# Nanobody substitutions against a ribbon-helix-helix antitoxin

The target was a ribbon-helix-helix domain protein from the FCB group, the antitoxin component of a toxin-antitoxin system.

Target sequence: MNKQMKYLVEGITKDIIAYLMEDNRCDLSTALKEFYNSETFAKLSDESTGLYIESSAYVYEMLKGELKFGEI

Starting nanobody, numbered sequentially: QVQLQESGGGLVQPGGSLRLSCAASGLTGDIVRWSWYRQAPGKERELVATTVPVLGLSQYADSVKGRFTISRDNAKNTVSLQMNSLKPEDTAVYYCNLLLLERGRVDDYWGQGTQVTVSS

All structures and binding outcomes here came from computational predictions, not measurements.

## The surface around target L32 and Y36

Round 1 combined L99I, L101K and D108N in the binder's CDR3. L99 had packed against target L32 and K33, L101 against Y36 and F41, and D108 had formed a salt bridge with K33. Computed binding fell sharply, leaving no reliable pose. Removing the acid or placing lysine beside aromatic rings could have been costly, but the effects were not separated.

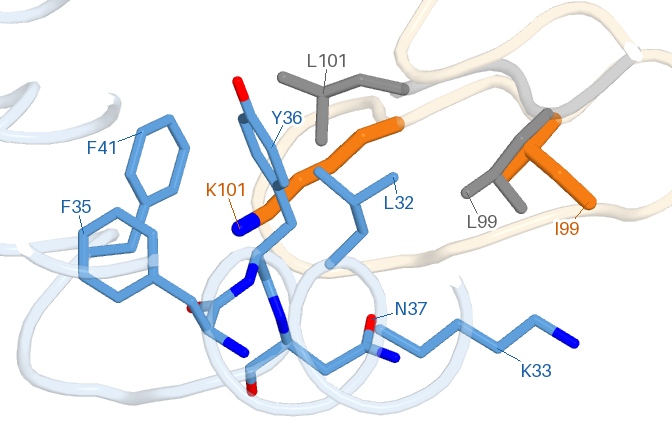
L101K and L99I overlaid on the parent pose near target L32, K33, Y36 and F41, with old side chains gray, new ones orange and target residues blue. Here and below, any dashes link polar atoms that lie close in one sampled model; only those that persist from model to model count as bonds in the text.

Round 2 tried V32H in CDR1, where valine lay against target L32 and Y36. The variant underperformed badly in silico and could not be placed with confidence. A larger, polar ring probably suited this nonpolar patch poorly.

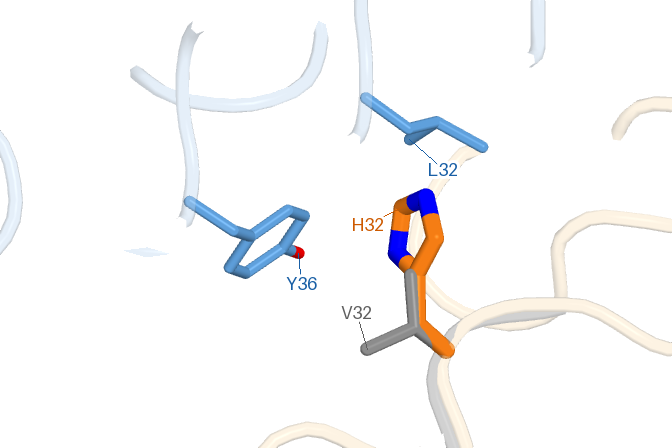
V32H overlaid on the parent pose beside target L32 and Y36.

In round 3, V106Y replaced a CDR3 valine that packed against target Y36 and hydrogen-bonded through its backbone to N37. Binding was predicted to be much weaker, and the pose became uncertain. Tyrosine may have been too bulky to let the backbone approach N37.

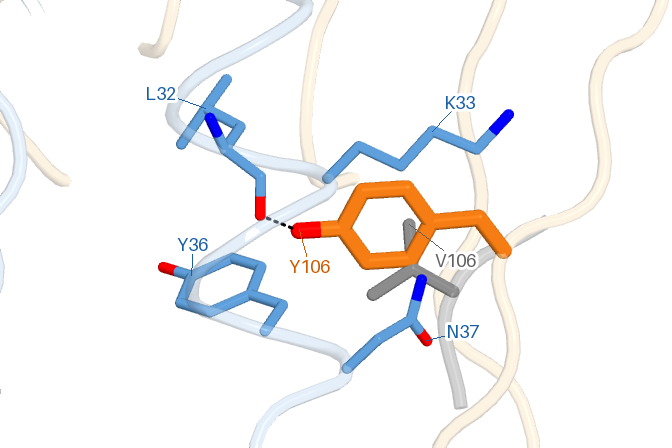
V106Y near target Y36 and N37.

Round 4 made R33Q in CDR1, whose arginine hydrogen-bonded to target S29 and touched L32. Computed binding went up, and this variant became the parent sequence. Glutamine kept both interactions and also packed against S29. The shorter, neutral side chain may have fitted more snugly while removing a positive charge near target K33.

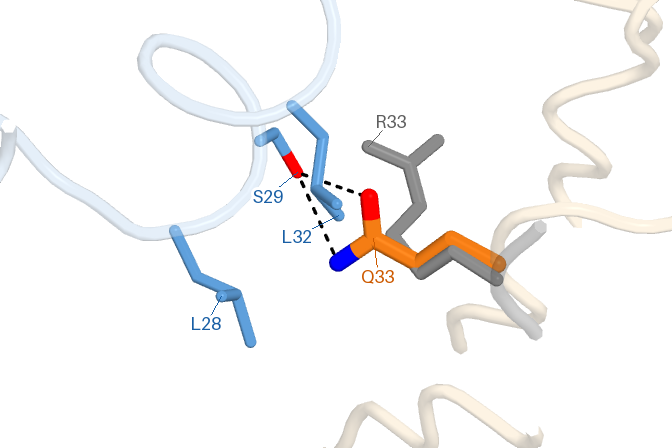
R33Q with target L28, S29 and L32.

## The flanking loops, CDR2 and CDR3

Round 5 brought together V54R in CDR2 with G104F and R105K in CDR3. V54 had rested on target E10, while G104 grazed Y36 and N37, and R105 grazed N37. The combination underperformed the parent sequence in silico. R54 sat near the like-charged target K6, F104 found no lasting contact, and K105 remained peripheral. Charge repulsion or the loss of a flexible glycine might have contributed.

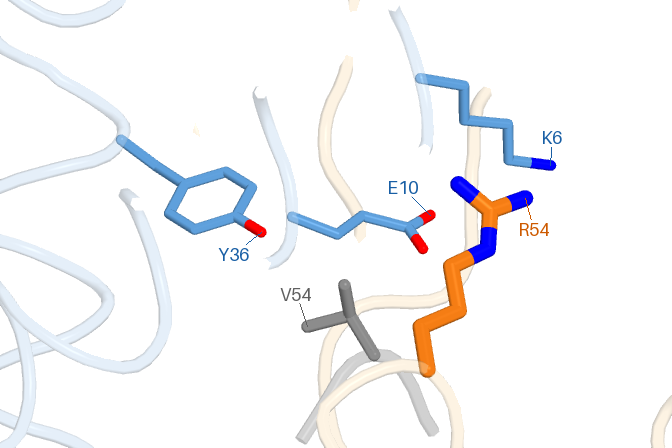
V54R with target K6 and E10.

Round 6 combined R105K, V106L and D108E. Binder R105 had brushed target N37, V106 had engaged Y36 and N37, and D108 had paired with K33. Computed binding hardly moved, so the parent sequence stayed. K105 still brushed N37, L106 kept the valine's interactions and reached K33, and E108 preserved the salt bridge. Each substitution conserved its chemistry, although small gains and losses could have cancelled.

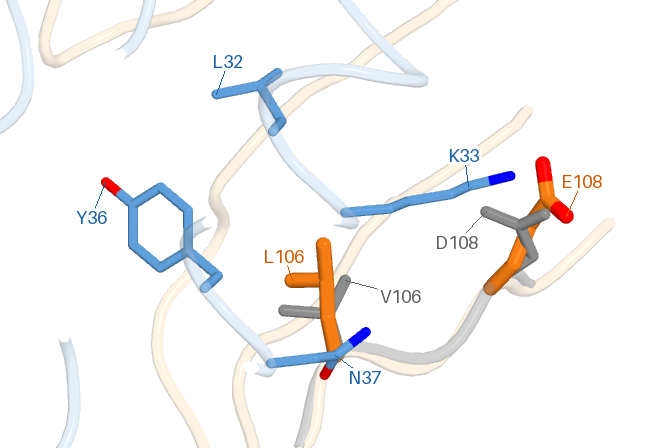
V106L and D108E near target K33, Y36 and N37.

Round 7 tested L55I in CDR2, where leucine packed against target K14. The variant performed about as well as the parent sequence in silico and was not kept. Isoleucine touched both K14 and I17, suggesting that a similar aliphatic group could serve here, though the added contact brought no evident benefit.

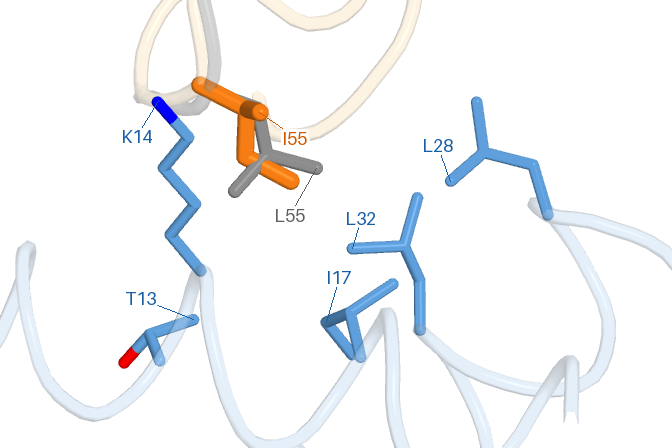
L55I beside target K14 and I17.

Round 8 introduced T50N, Q59A and D108Q. T50 and Q59 in CDR2 had only skimmed target L28, whereas D108 held the salt bridge to K33. This design was predicted to bind more weakly. N50 skimmed L28 and S29, A59 had no stable contact, and binder V106 added packing against N37. Q108 hydrogen-bonded to K33 without the complementary charge, a plausible but unisolated cause of the decline.

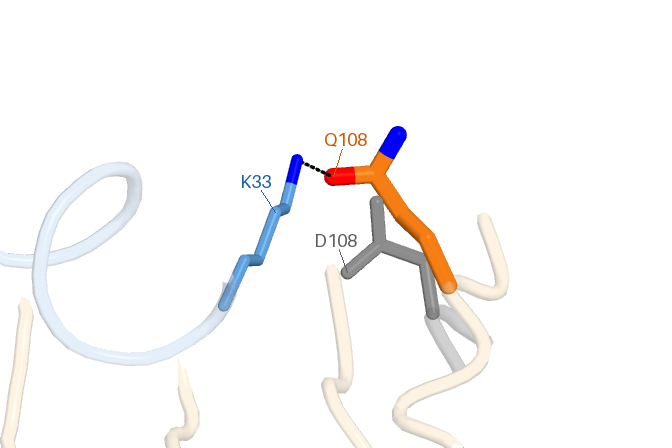
D108Q with target K33.

## CDR2 beside target K14 and L28

In round 9, L55Y replaced the binder leucine resting on target K14. Computed binding dropped steeply. Tyrosine packed against T13 instead, while binder V52 lost target L32 and binder L99 picked up S29. The large ring appeared to shift the interface, so its cost may have extended beyond its immediate neighbours.

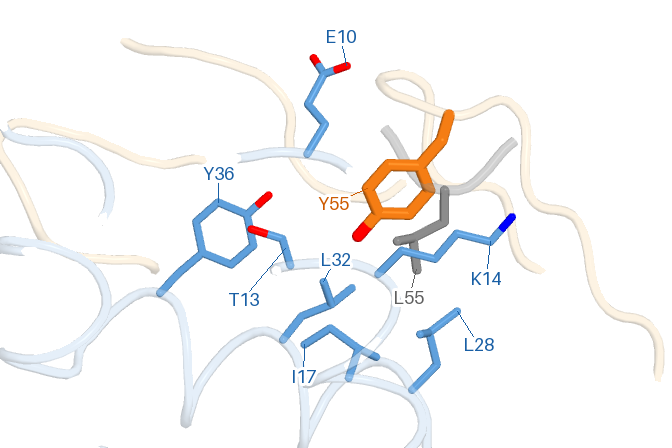
L55Y among target T13, K14, I17 and L32.

Round 10 combined L55Q, L57F and V106P. The two binder leucines had packed against target K14 and L28, respectively, and V106 had contacted Y36 and N37. Far weaker binding was predicted, with no dependable pose. Proline lacks a backbone NH and might have disrupted the hydrogen bond to N37, but the added polarity and bulk in CDR2 were also possible causes.

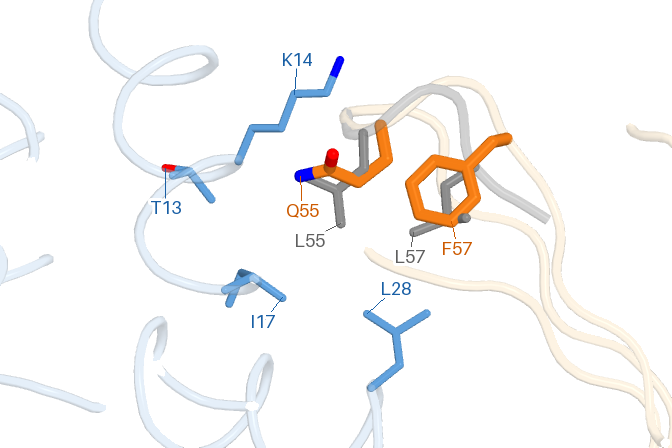
L55Q and L57F overlaid on the parent pose near target K14, I17 and L28.

Round 11 shortened the binder leucine lying against target L28 with L57V. Computed binding was essentially unchanged, and the parent sequence was retained. Valine only just reached L28, so this contact probably contributed little.

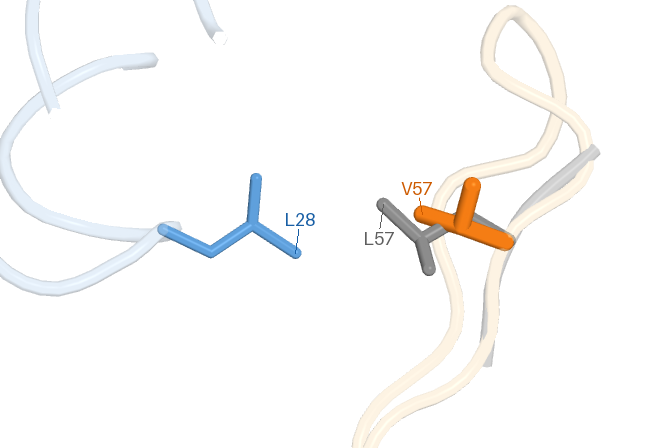
L57V beside target L28.

## CDR1 and its neighbours

Round 12 made I31T, V32I and V54R. Binder I31 had no consistent target contact, V32 packed against target L32 and Y36, and V54 touched E10. The variant outperformed the parent sequence in silico and replaced it, carrying all three substitutions forward. T31 still made no lasting contact, I32 kept the valine's partners, and R54 again lay near target K6. Binder L55, L57 and Q59 gained packing against target E10, K14 and L28, respectively. Fuller filling by I32 or a resettled CDR2 could have helped, but no substitution could be credited alone. V54R had now accompanied both a loss and a gain, leaving its own effect unresolved.

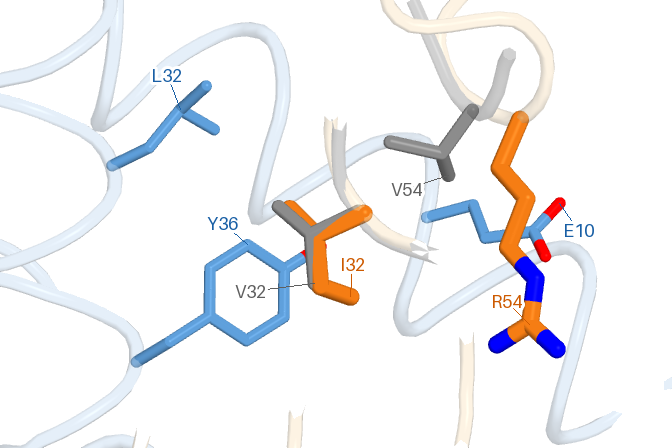
V32I and V54R with target E10, L32 and Y36.

Round 13 tried Q33Y at the binder glutamine that hydrogen-bonded to target S29 and packed against S29 and L32. Computed binding went down. Tyrosine kept the packing but not the hydrogen bond. CDR2 gained contacts with target D27 and L28 while losing T13 and K14, and binder V106 lost its backbone bond to N37. The ring probably nudged the nanobody away from its earlier fit.

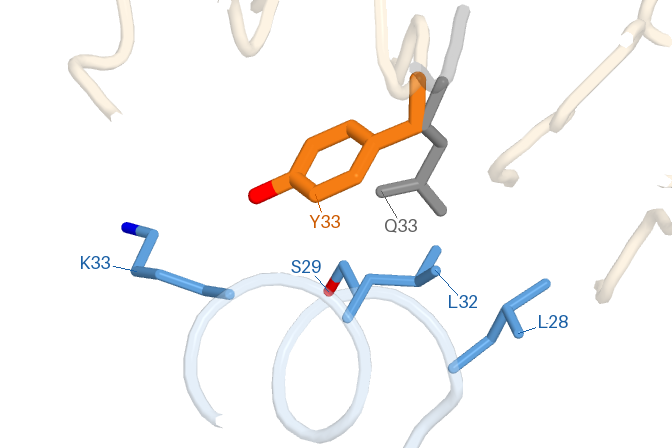
Q33Y near target L28, S29 and L32.

## CDR3 beside target K33 and N37

Round 14 combined L55G, R105T and V106Y. Binder L55 now lay across target E10, T13 and K14, R105 grazed N37, and V106 packed against Y36 and N37 while hydrogen-bonding to the latter. The design did much worse in silico, and no credible pose emerged. V106Y had already been damaging alone and may have sufficed, although glycine also removed the side chain at position 55.

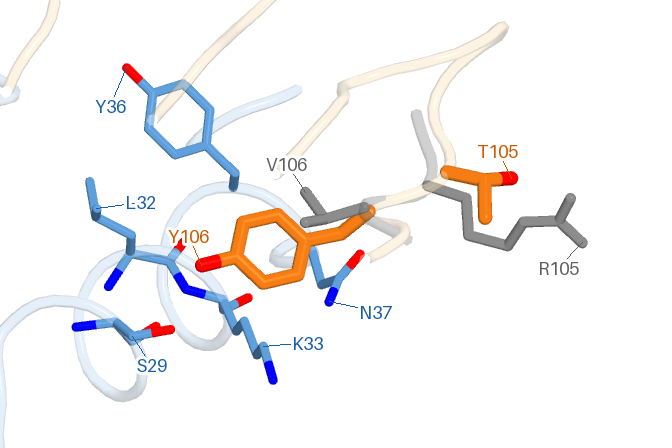
V106Y and R105T overlaid on the parent pose near target K33, Y36 and N37.

Round 15 tested D108E alone, at the binder's salt bridge to target K33. The variant was predicted to bind more tightly and became the parent sequence. The bridge persisted, perhaps with better geometry from glutamate's extra methylene. In round 6, the accompanying substitutions or the different parent sequence may have masked this benefit.

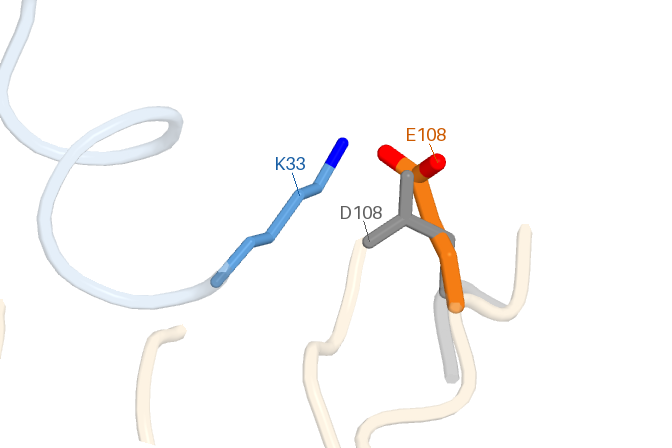
D108E with target K33.

Round 16 introduced V52I, L99F and R105K. V52 in CDR2 had packed against target L28 and L32, L99 against K33, and R105 lightly against N37. Computed binding declined. I52 and K105 kept the same partners, F99 spread across target S29, L32 and K33, and binder T50 gained packing on L28. However, binder Q33 lost target L32, suggesting that the added bulk crowded this patch.

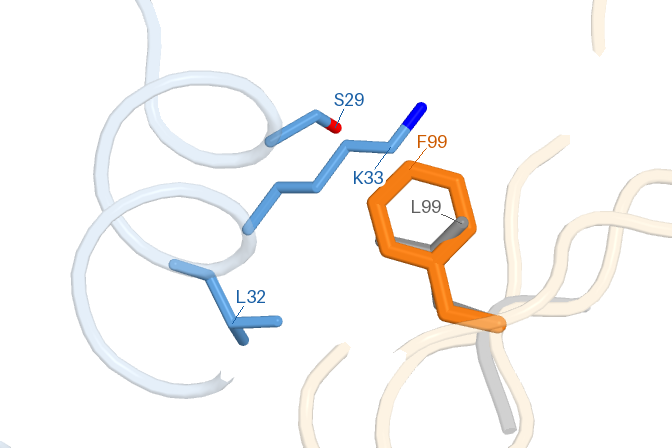
L99F with target S29, L32 and K33.

Round 17 made R105Q, replacing the binder arginine that brushed target N37. Computed binding held roughly level, so the parent sequence stood. Glutamine was equally peripheral, suggesting that charge mattered little here.

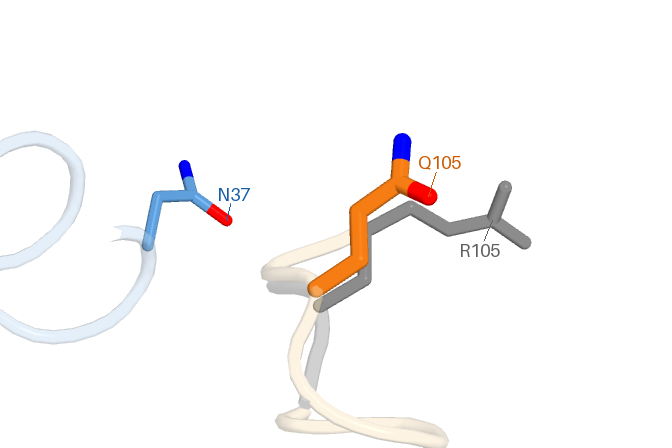
R105Q beside target N37.

## The whole interface

The best design came from round 15 and carried I31T, V32I, R33Q, V54R and D108E. It was predicted to bind far more tightly than the starting nanobody, with a confidently modelled interface.

Final sequence: QVQLQESGGGLVQPGGSLRLSCAASGLTGDTIQWSWYRQAPGKERELVATTVPRLGLSQYADSVKGRFTISRDNAKNTVSLQMNSLKPEDTAVYYCNLLLLERGRVDEYWGQGTQVTVSS

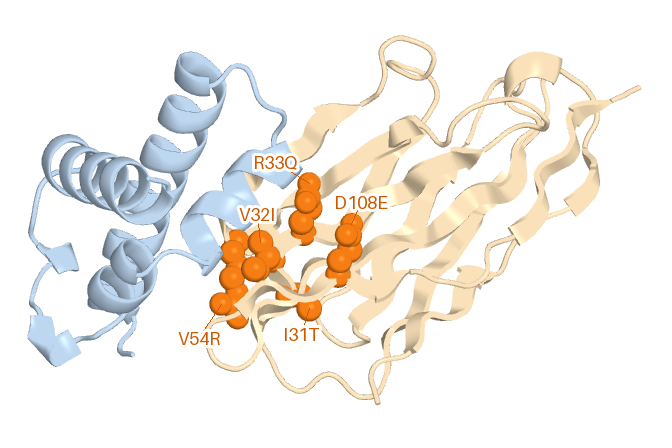
The final complex, with the target pale blue, the binder pale orange and side chains differing from the start as orange spheres.

The predictions favored compact aliphatic side chains against this target's helices: binder I32 on target L32 and Y36, V52 on L28 and L32, L99 on K33, and V106 on Y36, with its backbone bonded to N37. Binder position 55 suited leucine or isoleucine near target K14. The favored polar partners were glutamine at binder position 33 for target S29 and an acid at 108, preferably glutamate, for target K33. Binder positions 57 and 105 tolerated modest changes. The predictions argued against aromatic rings at binder positions 32, 33, 55 and 106 and, less directly, against neutralizing 108 or adding bulk around target L32.